Target, the growth inhibitor PemK from Halobacteria: MTYQHGHVVSIPDPHGRRSSRPAVIISDRDCPDHGSLYTVAAVTGSKRYGQTRYAVEIAKDEPETGELLKRSYVEPWATEQIAHDDVRDGHARLGQATMKRLAKSFAEMILR

Starting design, a 75-residue minibinder: MFKIKLTPKSKKLAEKFYKKDPEAYEKVVKTLYEELEEFKKFMKKSSSEKQKENKLSVIFNFAFQYLASEYLEKR

Modelled complex:
Amino acid sequence: MTYQHGHVVSIPDPHGRRSSRPAVIISDRDCPDHGSLYTVAAVTGSKRYGQTRYAVEIAKDEPETGELLKRSYVEPWATEQIAHDDVRDGHARLGQATMKRLAKSFAEMILR
Amino acid sequence: MFKIKLTPKSKKLAEKFYKKDPEAYEKVVKTLYEELEEFKKFMKKSSSEKQKENKLSVIFNFAFQYLASEYLEKR
Repeated sequence: MTYQHGHVVSIPDPHGRRSSRPAVIISDRDCPDHGSLYTVAAVTGSKRYGQTRYAVEIAKDEPETGELLKRSYVEPWATEQIAHDDVRDGHARLGQATMKRLAKSFAEMILR
Repeated sequence: MFKIKLTPKSKKLAEKFYKKDPEAYEKVVKTLYEELEEFKKFMKKSSSEKQKENKLSVIFNFAFQYLASEYLEKR
């Protein structure tokens, strides 16, 4: 099984802590090592972080398939690479429109 | 300087973008590349060079696909 672009997943804390965190897969099948390695952007339910400049708000029912546990925010500055074996299915996938908003935020963050 | 590998989707968009406005294309690519090279300086030492380049390539393609698509839609 290979996770696709826009899939919401659960990943380990980047600092090796016990809690898991939601994330969105931004890499796709055309990236090198896709299926073994994913690039993800962290997701938070915290409104405090969601008010930062480049955060992308996602409504609970916004995913094209499934849903989130609650309103969440994608953090383009919090991008990590995660091995397939460390990824767990989050049972949701964001649609093209949401991914476009995320790509816009990435572009704006890079080009500011 | 890190190497960027364009995905097939990015290559198709790049061809259309360059054909329509090569100066705008070169500016967008140059600016993205320079800013991401700056981000690379702050990436963790524990990451391998291959991992850093993979991550930056993903981010480049994701941002470039947005920028190129928006340019082509408006023109």

The site on PemK combines a helical stretch from Met99 to Leu111, strand residues Thr39, Thr79 and Gln81, and loop residues including His5, Ile26, Ser27 and Asp30 to Pro32. The binder's third helix runs across this surface, its second helix meets target Met109 to Leu111, and the start of its first helix lies beside target Asp30.

All structures and binding outcomes described here are computed, and none has been measured. Each round makes one or more replacements in the working design, the best binder so far, which is initially the starting sequence.

## Round 1: position 66

Binder tyrosine 66, which lies in the third helix against target Lys100, Ala103 and Lys104, is changed to phenylalanine. This variant is predicted to bind about as tightly as the working design and is not kept. Phe66 meets the same residues, and binder Ile59 gains contact with target Ile110. The tyrosine hydroxyl therefore seems to add little to what the ring provides.

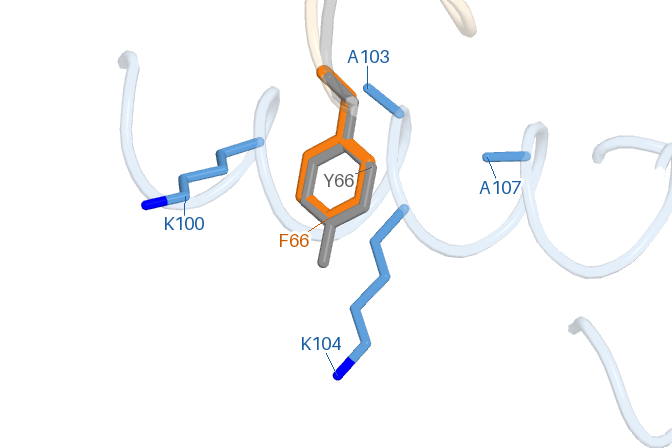
Binder tyrosine 66 (gray) to phenylalanine (orange), with target Lys100, Ala103, Lys104 and Ala107 in blue. Here and below, any dashes link polar atoms that lie close in one sampled model; some don't hold up in repeat predictions, and the text doesn't count them.

## Round 2: position 58

The replacement is valine 58 to isoleucine in the binder's third helix, where the valine nestles among target Ile26, Ser27, Cys31 and Thr39. Computationally, the variant binds less favorably than the working design, so valine stays. Ile58 has the same neighbors, and the contacts alone do not explain the loss. The space may simply be too tight for an extra carbon.

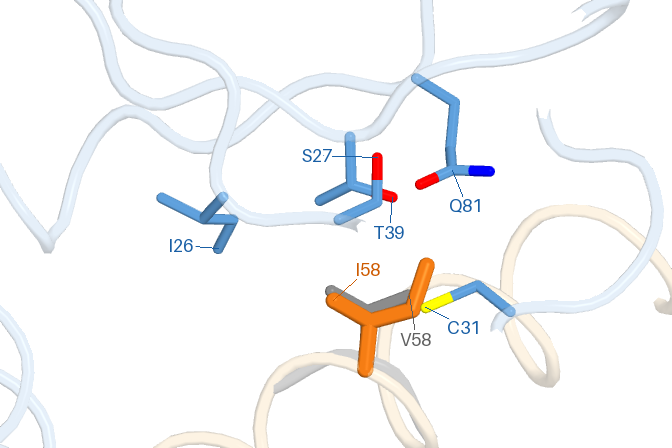
Valine 58 to isoleucine, among target Ile26, Ser27, Cys31, Thr39 and Gln81.

## Round 3: position 70

Binder glutamate 70, a third-helix residue that forms a salt bridge with target Lys100, is shortened to aspartate. Predicted binding holds steady, and the working design is unchanged. Asp70 keeps the negative charge but makes no lasting contact with the target, presumably for lack of reach. The salt bridge appears to contribute little.

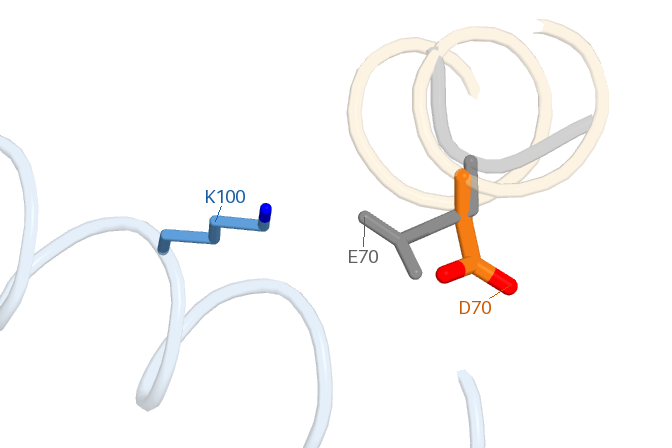
Glutamate 70 to aspartate, shown with target Lys100.

## Round 4: positions 59, 62, 67 and 73

The binder's third helix receives isoleucine 59 to arginine, phenylalanine 62 to methionine, leucine 67 to phenylalanine and glutamate 73 to asparagine. Ile59 touches target Phe106, and Phe62 fills a pocket of target His5, Ile26, Met99, Leu102, Ala103 and Phe106. Leu67 meets target Ala107 and Leu111, while Glu73 pairs with target Lys100.

The variant is predicted to bind far less tightly than the working design and is discarded. It cannot be placed reliably on the target, so its contacts are unknown. Disturbing several hydrophobic contacts at once is a plausible cause, but no single replacement can be blamed.

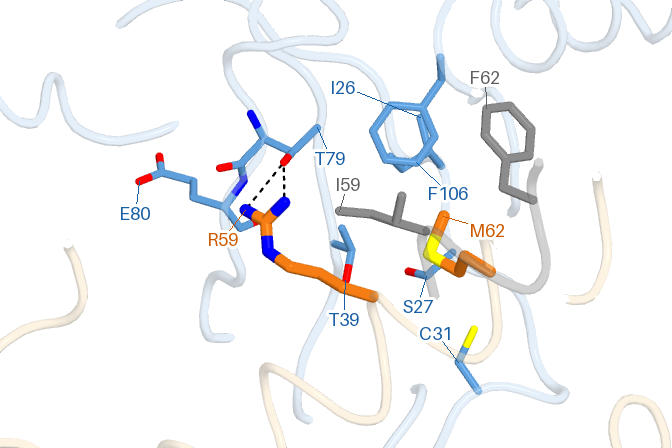
Phenylalanine 62 to methionine and isoleucine 59 to arginine, with target residues including Ile26, Thr79 and Phe106.

## Round 5: positions 7, 35, 39 and 50

This round combines binder threonine 7 to valine, glutamate 35 to aspartate, phenylalanine 39 to alanine and lysine 50 to arginine. Thr7, in a loop, touches target Asp30. In the second helix, Glu35 meets target Ile110, and Phe39 meets target Met109 and Ile110. Lys50, in the third helix, has no consistent partner.

In the model, the variant binds comparably to the working design, and it is not adopted. Val7 and Asp35 keep the old contacts, Ala39 loses them, and Arg50 grazes target Asp33. The ring at 39 seems dispensable, unless the other replacements compensate.

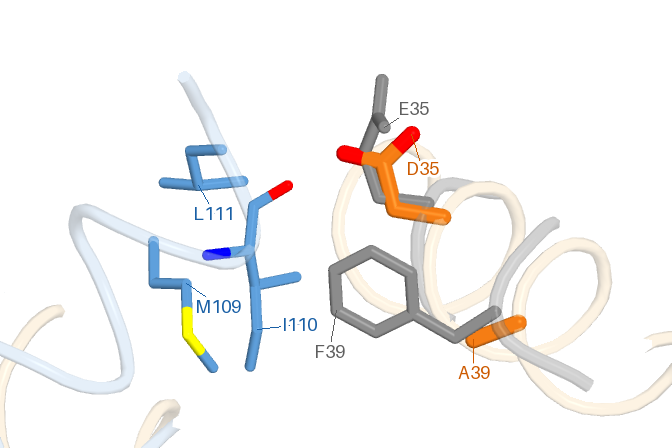
Glutamate 35 to aspartate and phenylalanine 39 to alanine, with target Met109, Ile110 and Leu111.

## Round 6: position 54

Binder asparagine 54 is changed to glycine, removing a third-helix side chain that hydrogen-bonds to target Gln81 and the backbone of target Pro32. Expected binding stays level, and asparagine is retained. Gly54 only brushes Gln81, and binder Phe39 loses contact with target Ile110. The hydrogen bonds may bring little net gain, as is common when water can satisfy the same groups.

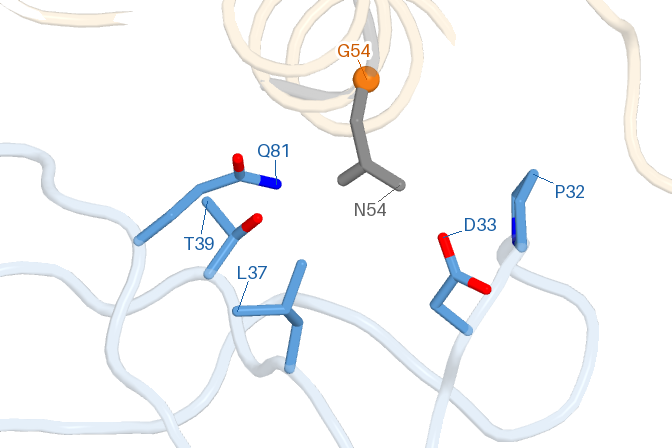
Asparagine 54 to glycine, with target residues including Pro32, Asp33 and Gln81.

## Round 7: positions 32 and 66

Leucine 32 to valine, in the binder's second helix, is paired with tyrosine 66 to arginine. Leu32 rests against target Ile110 and Leu111, and Tyr66 against target Lys100, Ala103 and Lys104. This variant is predicted to bind much less tightly than the working design and is dropped.

No dependable bound arrangement emerges. Arginine may be repelled by the target lysines, and valine may fall short of the hydrophobic patch, but the two effects cannot be separated.

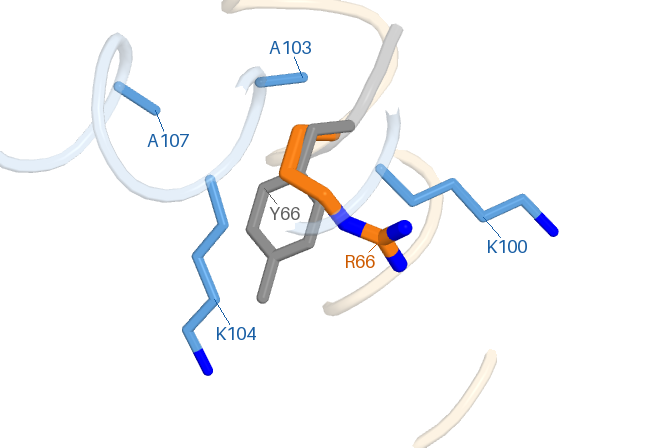
Tyrosine 66 to arginine, with target Lys100, Ala103, Lys104 and Ala107.

## Round 8: position 62

Binder phenylalanine 62 is changed to asparagine, within the pocket lined by target His5, Ile26, Met99, Leu102, Ala103 and Phe106. Computationally, the variant compares very unfavorably with the working design, which keeps its phenylalanine.

Asn62 hydrogen-bonds to target His5 and the Ile26 backbone but gives up the ring's packing. Elsewhere, binder Lys55 gains a hydrogen bond to target Thr79, and binder Ile59 gains contact with target Ile110 as binder Phe39 loses it. The new polar bonds apparently cannot make up for an underfilled hydrophobic pocket.

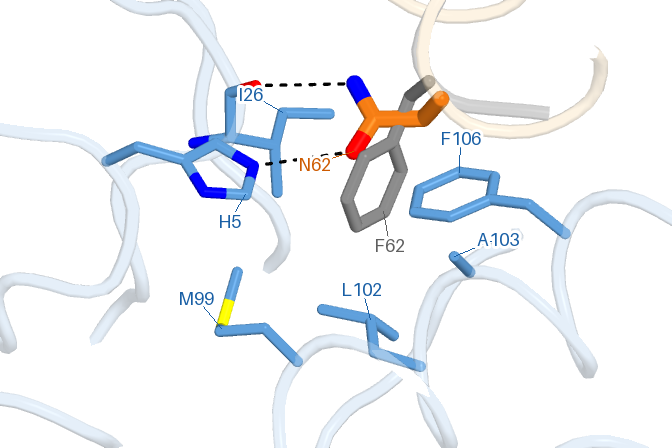
Phenylalanine 62 to asparagine, among target His5, Ile26, Met99, Leu102, Ala103 and Phe106.

## Round 9: position 35

Glutamate 35 to lysine reverses a charge in the binder's second helix, where the glutamate lies against target Ile110. Predicted binding improves, and the variant becomes the working design.

Lys35 still touches Ile110, so no new contact accounts for the gain. The target chain ends nearby at Arg112, and a positive side chain may suit the terminal carboxylate and the exposed carbonyls at the helix end better than an acid does.

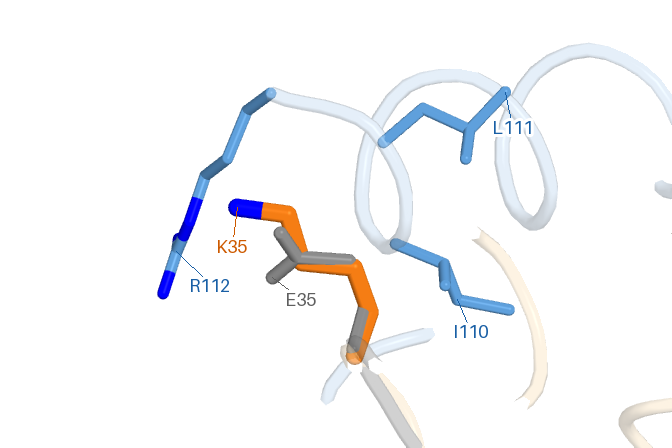
Glutamate 35 to lysine, beside target Ile110, Leu111 and Arg112.

## Round 10: positions 8 and 70

The binder's replacements are proline 8 to lysine and glutamate 70 to tyrosine. Pro8, in the first helix, touches target Asp30, and Glu70 pairs with target Lys100. The variant is expected to bind about as tightly as the working design and is set aside. Lys8 engages Asp30 through a backbone hydrogen bond, while Tyr70 finds no stable partner. As in round 3, the salt bridge at 70 looks expendable.

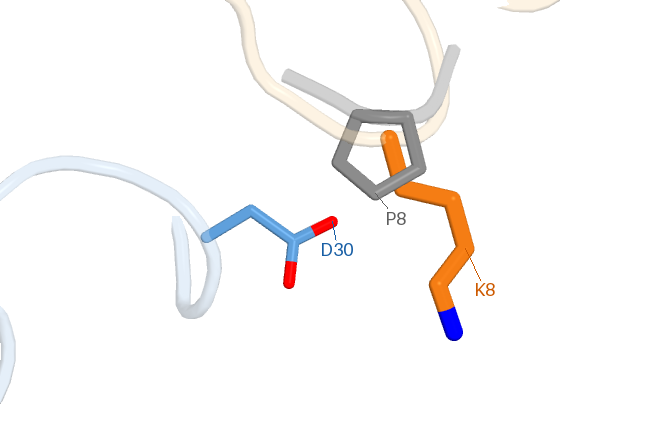
Proline 8 to lysine, next to target Asp30.

## Round 11: positions 8 and 67

Binder proline 8 to tyrosine accompanies leucine 67 to tryptophan. The proline adjoins target Asp30, and the leucine sits against target Ala107 and Leu111. Modelled binding is far less favorable than for the working design, and neither replacement is kept.

Tyr8 makes a backbone hydrogen bond with Asp30, and Trp67 retains Leu111 but loses Ala107. Since lysine at 8 makes the same kind of bond without evident cost, the bulky tryptophan is the likelier cause, although it is not tested alone.

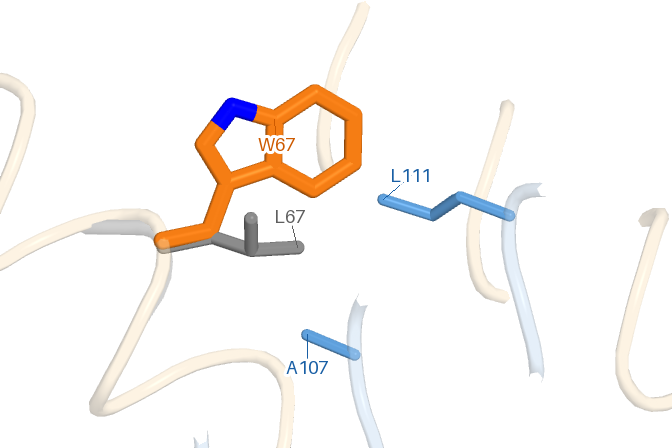
Leucine 67 to tryptophan, with target Ala107 and Leu111.

## Round 12: position 50

Binder lysine 50, which in the current working design forms a salt bridge with target Asp33, is changed to histidine. Predicted binding is steady, so lysine remains. His50 hydrogen-bonds to the same aspartate, suggesting that a full positive charge is not required here.

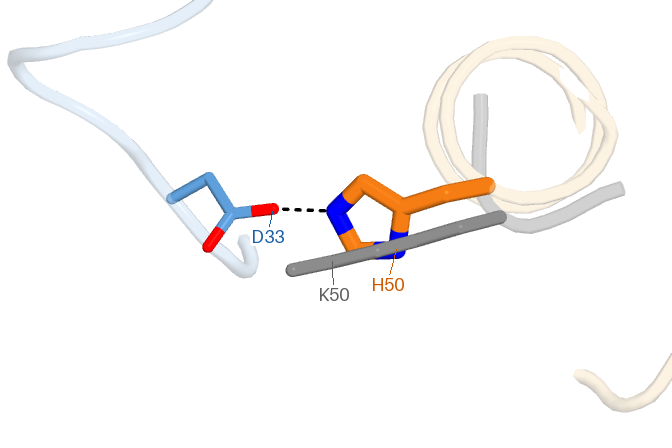
Lysine 50 to histidine, beside target Asp33.

## Round 13: position 73

Near the end of the binder's third helix, glutamate 73 is changed to glutamine. At this stage the glutamate makes only glancing contact with target Lys100. The variant is predicted to bind about as tightly as the working design and is not retained. Gln73 has no persistent target contact, and so marginal an interaction probably costs little to lose.

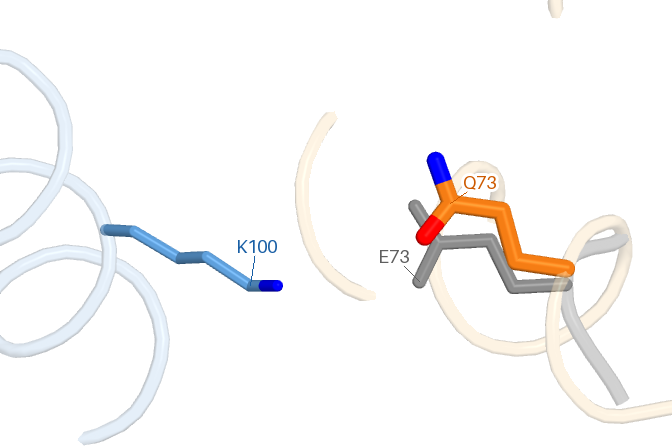
Glutamate 73 to glutamine, shown with target Lys100.

## Round 14: position 73 again

Glutamate 73 to aspartate preserves the charge but shortens the binder side chain that skims target Lys100. Computationally, the variant binds comparably to the working design, which stands. Asp73 likewise makes no regular contact, supporting the view that this position is peripheral.

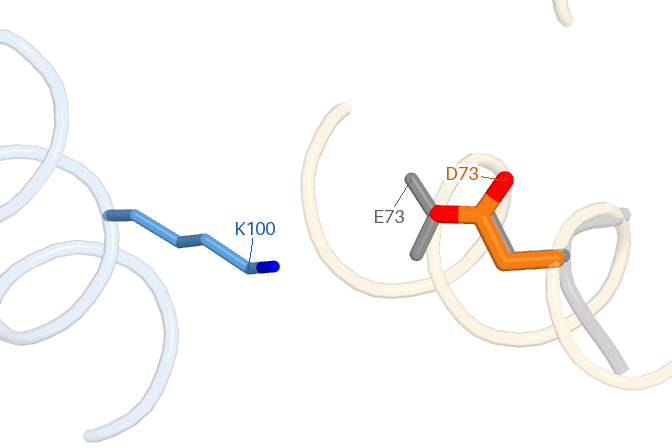
Glutamate 73 to aspartate, shown with target Lys100.

## Round 15: positions 55 and 59

The binder's third helix takes lysine 55 to glutamine and isoleucine 59 to glutamate. Lys55 lies along target Thr79 and Gln81 and hydrogen-bonds to the Thr79 backbone, while Ile59 touches target Thr79, Phe106 and Ile110. Expected binding improves, and both replacements enter the working design.

Gln55 and Glu59 each hydrogen-bond to Thr79. Gln55 also rests against target Glu80 and Gln81, and Glu59 stays in contact with Phe106. Binder Lys35, Phe39 and Ala63 gain contacts with target Leu111, Met109 and Phe106, respectively, while binder Lys50 loses its salt bridge to target Asp33. Polar partners around Thr79 may seat the binder better, though neither replacement can be credited alone.

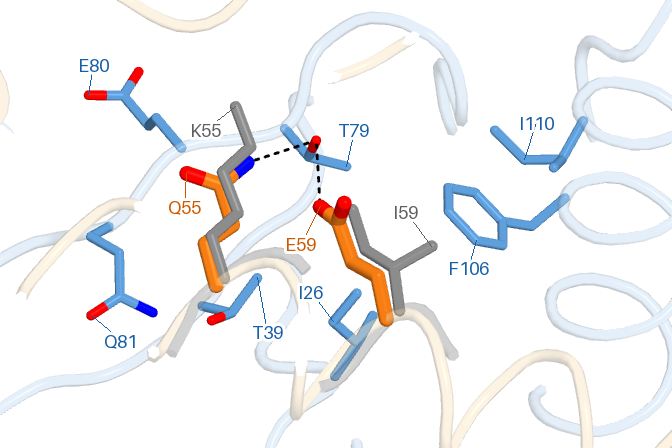
Lysine 55 to glutamine and isoleucine 59 to glutamate, with target residues including Thr79, Glu80, Gln81 and Phe106.

## Round 16: positions 2, 6, 31 and 39

The binder receives phenylalanine 2 to isoleucine, leucine 6 to methionine, threonine 31 to glutamate and phenylalanine 39 to arginine. Loop residues Phe2 and Leu6 have no settled target contact. In the second helix, Thr31 grazes target Leu111, and Phe39 covers target Met109 and Ile110. The variant is predicted to bind more tightly than the working design and takes its place.

Arg39 hydrogen-bonds to target Thr79 while still touching Ile110, and binder Leu32 gains contact with Leu111. Ile2, Met6 and Glu31 engage the target no more than their predecessors do. Arginine, with its long nonpolar stem and polar tip, is thus the likeliest contributor, but its effect is not isolated.

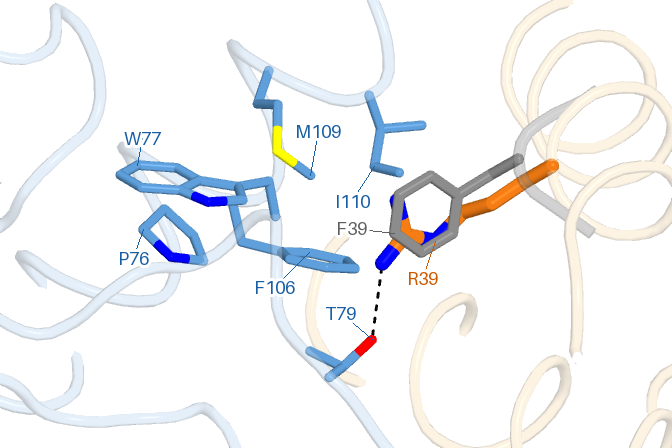
Phenylalanine 39 to arginine, with target residues including Thr79, Met109 and Ile110.

## Round 17: positions 50 and 66

Binder lysine 50 to glutamate is combined with tyrosine 66 to phenylalanine. Lys50 once more pairs with target Asp33, and Tyr66 lies over target Lys100, Ala103 and Lys104. In the model, binding is comparable to that of the working design, which is unchanged.

Phe66 preserves the ring contacts, Glu50 brings a like charge close to Asp33, and binder Lys5 gains contact with target Pro32. Any repulsion may be screened by solvent or offset by that new contact.

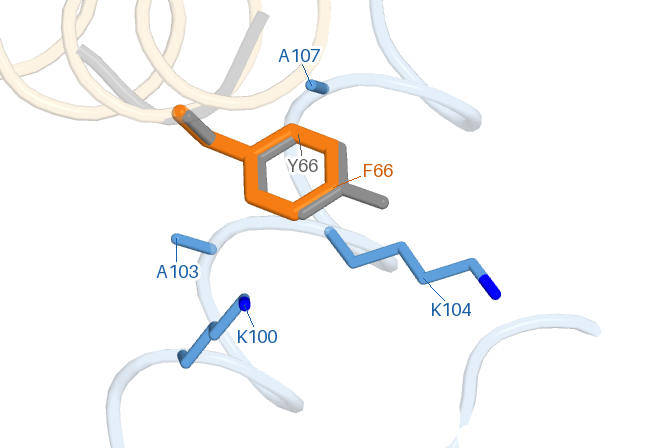
Tyrosine 66 to phenylalanine, with target Lys100, Ala103, Lys104 and Ala107.

## Round 18: positions 35 and 67

The binder's replacements are lysine 35 to arginine and leucine 67 to asparagine. Lys35 now touches target Ile110 and Leu111 and hydrogen-bonds to the backbone of target Arg112, while Leu67 meets target Ala107 and Leu111. Predicted binding holds steady, and the variant is not adopted.

Arg35 reproduces the lysine's contacts, Asn67 only skims the leucine's partners, and binder Lys5 gains contact with target Pro32. Either basic residue seems to serve at 35, and close packing at 67 may not be essential.

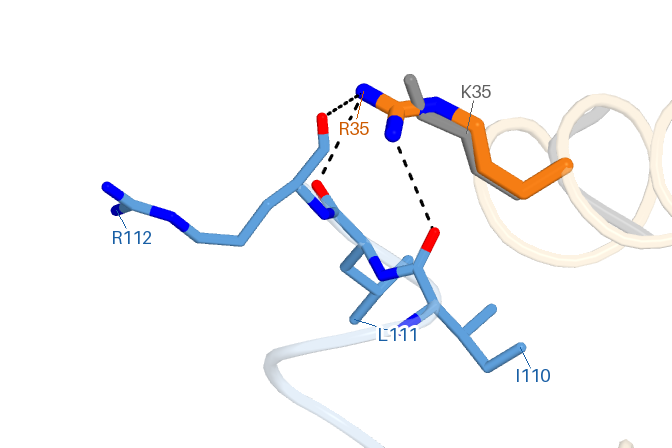
Lysine 35 to arginine, beside target Ile110, Leu111 and Arg112.

## The final design

The best design overall is the one from round 16: MIKIKMTPKSKKLAEKFYKKDPEAYEKVVKELYEKLEERKKFMKKSSSEKQKENQLSVEFNFAFQYLASEYLEKR

It carries Lys35 from round 9, Gln55 and Glu59 from round 15, and Ile2, Met6, Glu31 and Arg39 from round 16. It is predicted to bind far better than the starting design, and its interface is modelled with confidence.

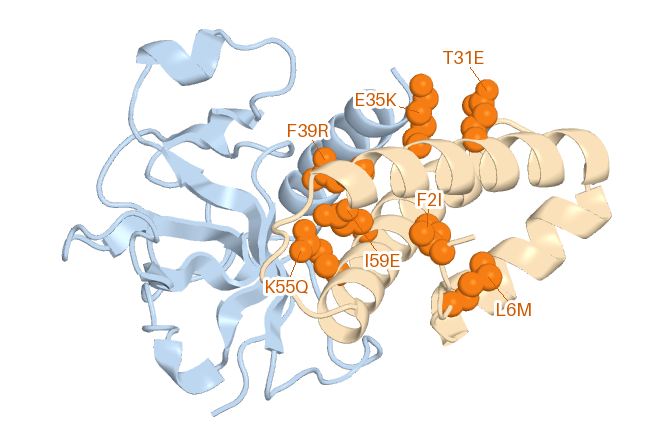
The final complex, with the target in pale blue, the binder in pale orange and side chains that differ from the start as orange spheres.

## What PemK wants from a binder

The predictions favor a well-fitted hydrophobic center on the binder's third helix. Phe62 fills the pocket between target Ile26 and Phe106, valine suits position 58 better than isoleucine, and either tyrosine or phenylalanine at 66 covers target Lys100, Ala103 and Lys104. Leucines at binder positions 32 and 67 extend this surface to target Leu111.

Around that center, the predictions favor long side chains that combine packing with hydrogen bonding. These are lysine or arginine at binder position 35, near the target's C-terminus, and Arg39, Gln55 and Glu59 around target Thr79, although the latter three are supported only in combinations. The polar contacts at binder positions 50, 54, 70 and 73 appear to matter little.

The clearest things to avoid are a small polar residue at 62 and added bulk at 58. Large aromatics at 67, arginine at 59 or 66, methionine at 62 and valine at 32 also warrant caution, since each appears only alongside other replacements in variants predicted to bind far worse.